# A nanobody against a bacterial polymerase nucleotidyl transferase domain-containing protein

The starting design is a 124-residue nanobody (VHH) modelled against a bacterial polymerase nucleotidyl transferase domain-containing protein, or possibly one domain of it. All structures and outcomes here are computed, not measured, and real binding may differ.

Target sequence: MSKKEIEKILRRNKAILKKYKVSKVGIFGSFATGKTKKKSDVDLLVEFEDVIDLFDFVHLTDEIQKVLKVKVDLSTPDAIKPYIKPMILREVEWIEGL

Starting design: QVQLVESGGGLVQAGGSLTLSCVASGRTDSTKVMGWFRQAPGKEREFVAAILWSIGLTNYADSVKGRFTISRDDAKNTVYLQMNSLKPEETAVYYCAAPKDPSGYRLPSGVDYWGQGTQVTVSS

The predicted pose of the binder on its target:
């Protein structure tokens, strides 16, 4: 599965993102750099419009995994360690029109 | 492969505080959520609290909100449950828990790894 296919599937499934009040989603890690090693997880960076709890976060991850049909590693900018955050934010490819 | 070992249980007076610890040895990417359940005498195991390892998001049973706090320490592979304002009806064996599928964290049937349990006794 390619970065372009991931973007296409997420665009077709905007309702999931809206349900969980996701304001931005971006691809980073091996799929963004093209350095996939094996069956790499898809690394997604998300921002939320509002406060979210564990229940909603886990269900969001599960619903995204169902439509992508691959394992997803979902994270937020605030959860990224400060010393690597600038590199991740330069690498991330935010998906427009979501 | 994943082993969960609880500690910190004991006897405490009502209104008192206690901190439980759970060391998760052999933890992998498949154990993304960890939490606590408890089982009082004659009752079924019930959910207490859970935490997402990666970003620290939590969820609590309504009965413990505001009194219990779950946290984790990456360096020690340890999850903590700080219990304040303890009530006698919270006397139970407390179990550390980890589901393989994070969505199963609130139900005993969804948990794949259990600790041995640690007894908490709250005297009136």
């Amino acid at each position: 599965m390619s970065k372009k296919e991931i973007e296409k599937i997420l665009r077709r499934n905007k309702a999931i993102l809206k349900k969980y009040k996701v304001s931005k989603v971006g691809i980073f890690g091996s799929f963004a750099t093209g350095k996939t090693k094996k069956k790499s997880d898809v690394d997604l960076l998300v921002e939320f419009e509002d406060v979210i709890d564990l229940f909603d976060f886990v269900h969001l991850t599960d619903e995204i995994q169902k439509v992508l049909k691959v394992k997803v590693d979902l994270s937020t900018p605030d959860a990224i360690k400060p010393y690597i955050k600038p590199m991740i934010l330069r690498e991330v490819e935010w998906i427009e029109g979501l | 492969q994943v082993q969960l070992v609880e500690s910190g249980g004991g006897l405490v007076q009502a209104g008192g505080s206690l901190t439980l610890s759970c060391v998760a040895s052999g933890r992998t990417d498949s154990t993304k959520v960890m939490g606590w359940f408890r089982q009082a005498p004659g009752k079924e195991r019930e959910f207490v609290a859970a935490i997402l390892w990666s970003i620290g998001l939590t969820n609590y049973a309504d009965s413990v909100k505001g009194r219990f706090t779950i946290s984790r320490d990456d360096a020690k592979n340890t999850v903590y449950l700080q219990m304040n304002s303890l009530k006698p009806e919270e006397t139970a064996v407390y179990y550390c828990a980890a589901p393989k599928d994070p969505s199963g964290y609130r139900l005993p049937s969804g948990v794949d790894y259990w600790g041995q349990g640690t007894q908490v006794t709250v005297s009136s």

Numbering runs sequentially along each chain, and mutations always refer to the binder.

The nanobody sits on a largely helical, hydrophobic patch. Binder V33 in CDR1 and L52, L57 and N59 in CDR2 surround target L54, while binder T58 makes a backbone hydrogen bond to it. Binder L52, I55 and L57 meet target F57. In CDR3, P102 rests on target V58, and Y105 and R106 lie against target F55.

Each candidate is compared with the parent sequence, the best design so far.

## N59I

Is N59I good or bad for binding?

Prediction: Very bad. Binder N59 lies against target L54, but with isoleucine no reliable pose emerges. A hydrophobic neighbor for leucine seems reasonable, yet the branched shape may fit poorly. The parent sequence stays.

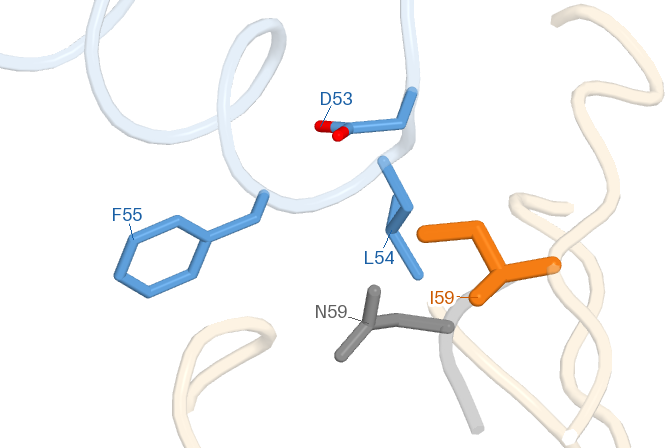
N59I beside target D53, L54 and F55, with the old side chain gray, the new one orange and target residues blue. These views use one predicted model apiece and draw its polar contacts as dashes; the text counts only contacts that most of the models share.

## L52I

Is the L52I variant worth synthesizing for tighter binding?

Prediction: No, it probably binds far worse. Binder L52 touches target L54 and F57, and the candidate cannot be placed with confidence. Isoleucine is the same size but branches nearer the backbone, so shape seems to matter. The mutation is dropped.

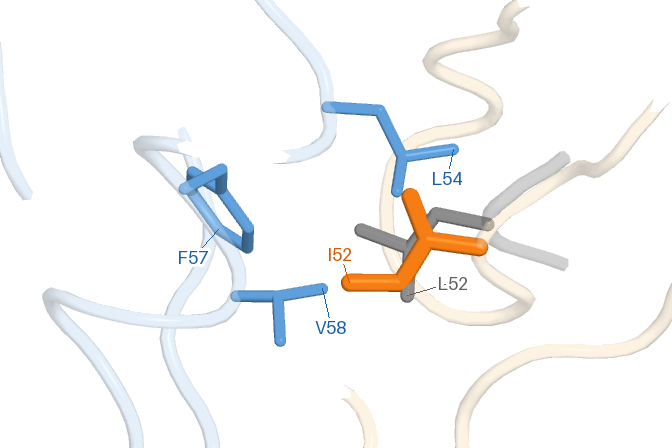
L52I with target L54, F57 and V58.

## L52I/T58S

Should I prioritize L52I/T58S when choosing binders to make?

Prediction: No, expected binding falls sharply. The pose is again uncertain. Serine could in principle keep binder T58's backbone bond to target L54, but it does not rescue L52I. Neither mutation is kept.

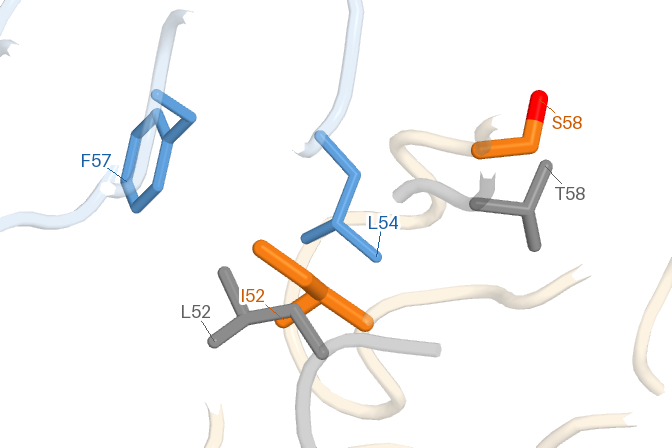
L52I/T58S near target L54 and F57.

## A50V

Does A50V help or hurt binding?

Prediction: It hurts badly. Binder A50 only grazes target L54, and valine gives no dependable pose. There may be no room for extra bulk, so alanine stays.

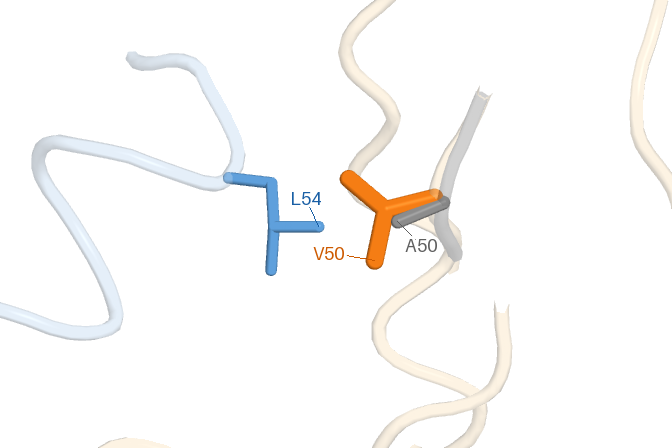
A50V, laid onto the earlier pose, near target L54.

## L52F/T58S

Is L52F/T58S worth making if I want a tighter binder?

Prediction: No, binding is likely much weaker. The model finds no convincing placement. An aromatic ring may crowd target L54 and F57 where leucine fits, though T58S could also contribute. Both are discarded.

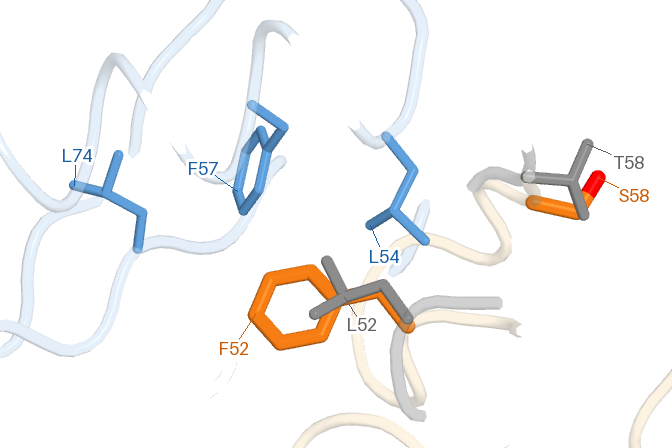
L52F/T58S with target L54, F57 and L74.

## A50I/S103M

Should A50I/S103M be a priority?

Prediction: No, modelled binding drops steeply. Binder A50 and S103 lightly brush target L54 and V58, respectively, and enlarging both leaves the pose unresolved. Given A50V, crowding at position 50 is plausible, but methionine's effect cannot be separated. The parent sequence stands.

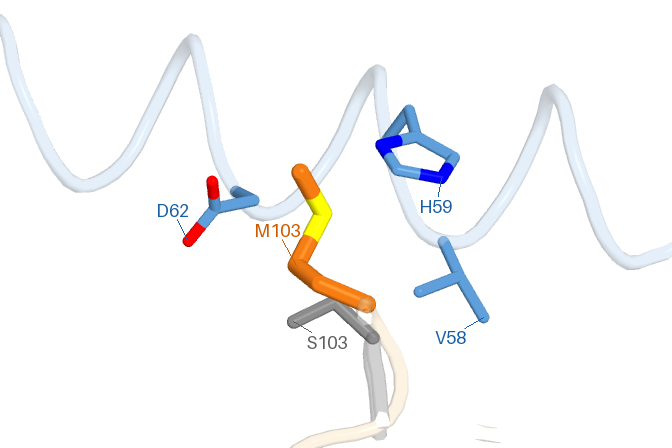
S103M, laid onto the earlier pose, near target V58, H59 and D62.

## I55V/S103R

Is I55V/S103R good or bad for binding?

Prediction: Good. Binder V55 keeps isoleucine's contacts with target F57 and A79 and adds S75. Where serine hardly reaches target V58, binder R103 lies along target V58, H59 and D62, forming a salt bridge with D62.

These gains seem to outweigh some costs: binder R103 and K32 approach the like charges of target K66 and K71, respectively, and binder R106 leaves target F55. Neither mutation can take sole credit. This candidate becomes the parent sequence.

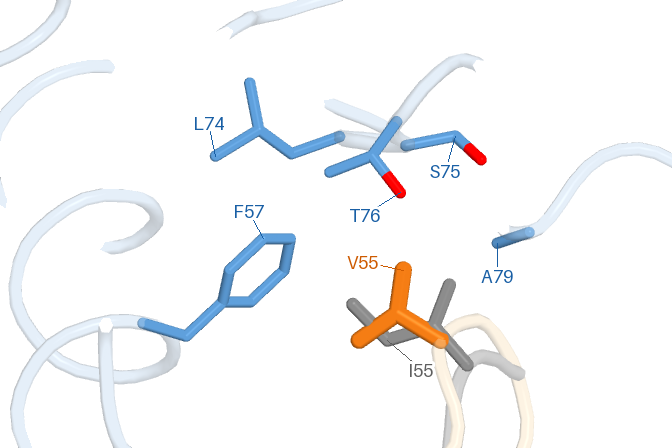
I55V with target F57, L74, S75, T76 and A79.

## I51T/T58V

Is I51T/T58V worth synthesizing for tighter binding?

Prediction: No, it probably binds worse. Both binder positions only skim target L54, before and after, so contacts do not explain the decline. Changing their polarity might disturb the support for CDR2. The pair is set aside.

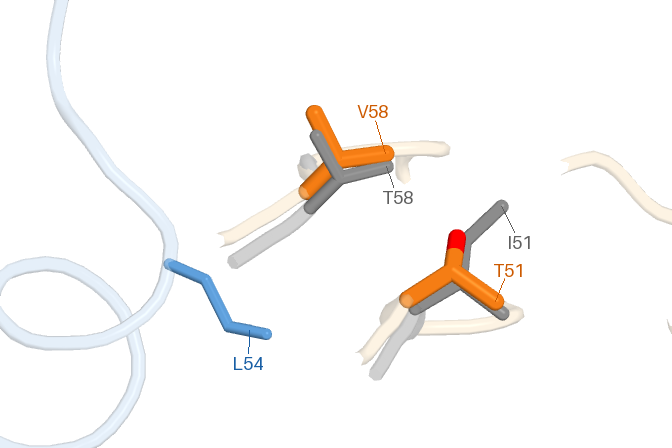
I51T/T58V near target L54.

## G104D

Should I prioritize G104D?

Prediction: Yes, expected binding rises. Neither glycine nor aspartate holds a steady contact with the target. Elsewhere, binder L52 gains target V58 while binder L57 loses target I52. Replacing flexible glycine may steady CDR3, although the contacts give no clear explanation. G104D joins the parent sequence.

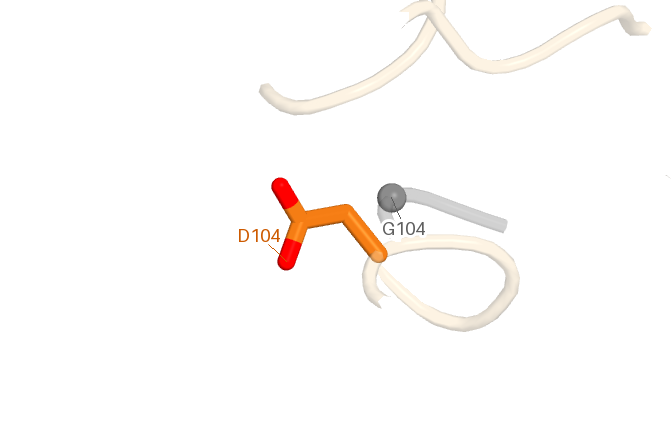
G104D, with no target residue close enough to draw.

## P102N

Does P102N help or hurt binding?

Prediction: It helps. Asparagine rests on target V58 as proline does, and binder L52 loses its contact there. The contacts leave the gain unexplained; freeing the backbone from proline's ring may let the loop settle. P102N is carried forward.

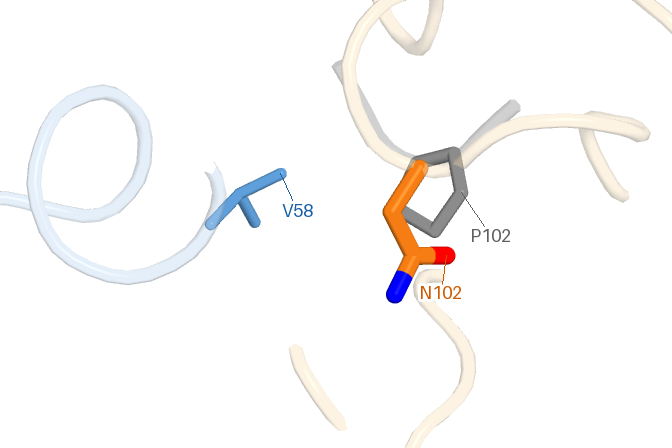
P102N against target V58.

## Y105R

Is Y105R worth making for a tighter binder?

Prediction: No, it probably binds far worse. Binder Y105 covers target L54 and F55, whereas arginine makes no lasting contact and the nanobody adopts a different pose. A flexible, charged chain seems a poor substitute for a ring on this hydrophobic surface. Tyrosine stays.

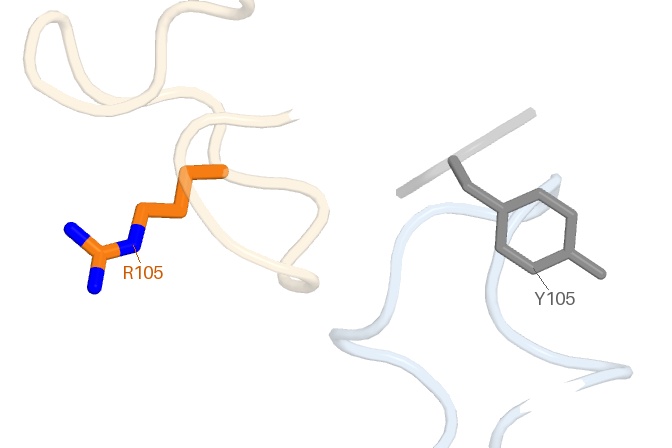
Y105R, with the old binder laid onto the new pose and no target residue close enough to draw.

## N59L/R103Q

Should N59L/R103Q be high on my list?

Prediction: No, computed binding falls sharply. Binder L59 only brushes target D53 and L54, a looser fit than asparagine's on L54. Neutral Q103 loses target H59 and the D62 salt bridge.

Binder L52 regains target V58, but binder N102 leaves it. The parent sequence's salt bridge from binder D29 to target K71 also goes, as does binder T31's contact with target D73. Either mutation could be responsible, and neither is kept.

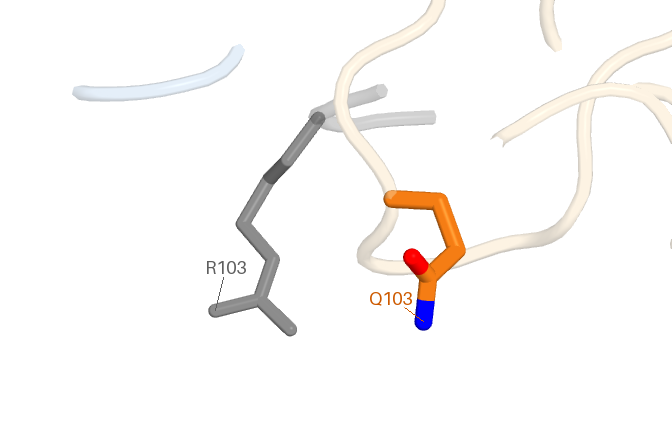
R103Q, with the old binder laid onto the new pose and no target residue close enough to draw.

## L57D

Is L57D good or bad for binding?

Prediction: Very bad. Binder L57 nestles against target L54 and F57, and aspartate yields no trustworthy pose. Burying a charge against these hydrocarbon side chains is probably costly. Leucine remains.

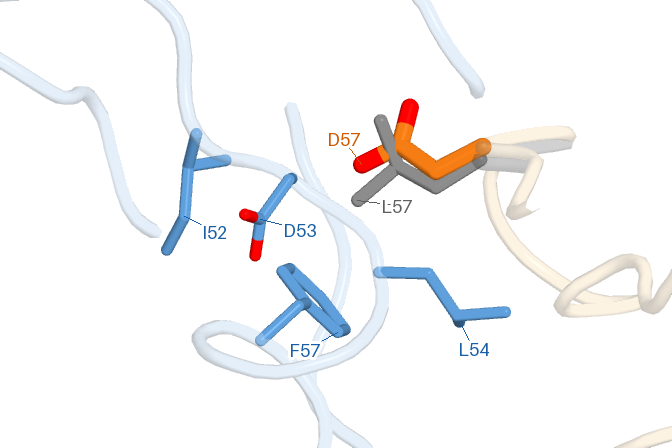
L57D, laid onto the earlier pose, near target I52, D53, L54 and F57.

## V55G/L57P

Is V55G/L57P worth synthesizing for tighter binding?

Prediction: No, binding is likely far weaker. No clear pose is found. Glycine removes the side chain that meets target F57, S75 and A79, while proline may distort CDR2 beside target L54. The parent sequence is unchanged.

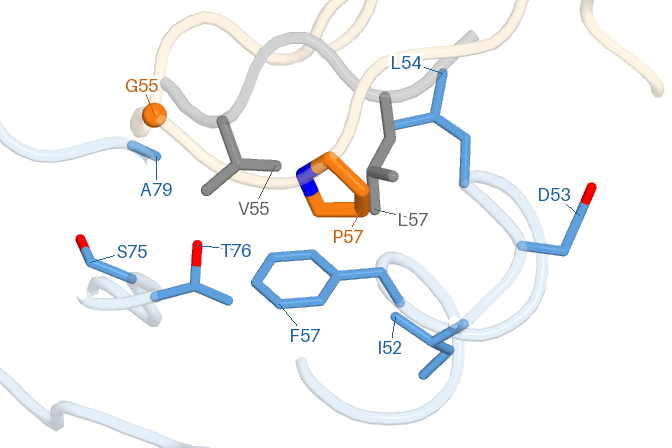
V55G/L57P with target I52, D53, L54, F57, S75, T76 and A79.

## L57V/N102L

Should I prioritize L57V/N102L?

Prediction: No, expected binding drops steeply. Binder V57 still touches target L54 and F57, binder L102 still touches target V58, and binder T58 regains its backbone bond to target L54. However, binder D29, T31 and V55 lose target K71, D73 and S75, respectively. The nanobody may shift enough to loosen that edge of the interface. Both mutations are dropped.

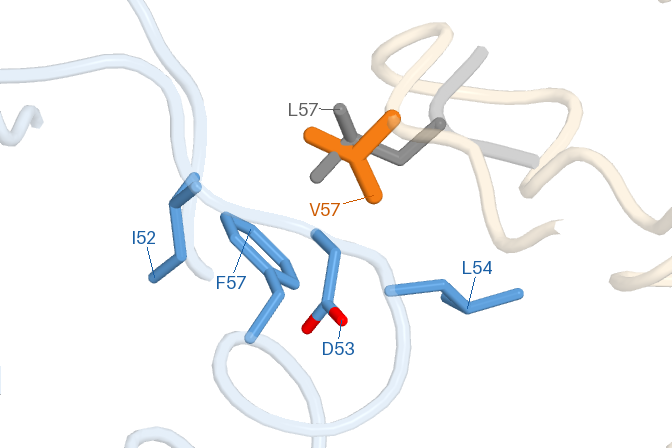
L57V with target I52, D53, L54 and F57.

## T31I/V55M

Does T31I/V55M help or hurt binding?

Prediction: It hurts badly. Binder I31 loses threonine's contact with target D73, and M55 keeps target F57 and A79 but trades S75 for T76. Binder L57 picks up target I52 and D53, and binder T58 recovers its backbone bond. Meanwhile, binder D29, N59 and R103 lose target K71, L54 and H59, respectively.

Isoleucine may suit the acidic neighbor poorly, or the longer methionine may displace the loop. Neither is retained.

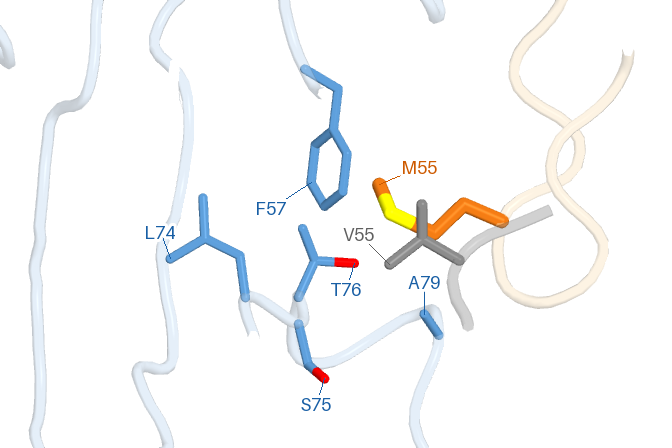
V55M with target F57, L74, S75, T76 and A79.

## The final design

The best design carries I55V/P102N/S103R/G104D. It is predicted to bind far better than the start, with a confidently modelled interface.

Final sequence: QVQLVESGGGLVQAGGSLTLSCVASGRTDSTKVMGWFRQAPGKEREFVAAILWSVGLTNYADSVKGRFTISRDDAKNTVYLQMNSLKPEETAVYYCAAPKDNRDYRLPSGVDYWGQGTQVTVSS

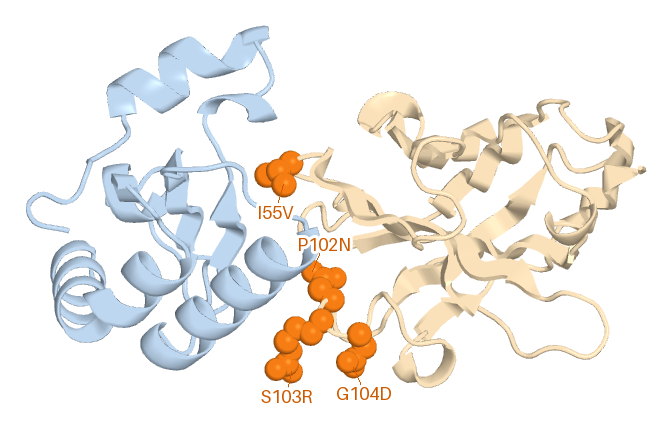
The final complex, with the target pale blue, the binder pale orange and side chains that differ from the start as orange spheres.

## What this target wants

The predictions favor closely fitted cover for target L54, F55 and F57: leucines at binder 52 and 57, asparagine at 59 and tyrosine at 105, with binder R106 also against target F55. Alanine is preferred at binder 50.

Around this core, they favor compact V55 together with positive R103, which pairs with target D62. In the final model, binder D29 and D74 form salt bridges with target K71 and K81, and polar binder T31 meets target D73. Binder N102, on target V58, and D104 may help through loop shape.

The predictions argue against extra bulk at binder 50, isoleucine at 52 or 59, aspartate at 57 and arginine at 105. Added hydrophobicity alone is no guide here, as shape appears to matter just as much.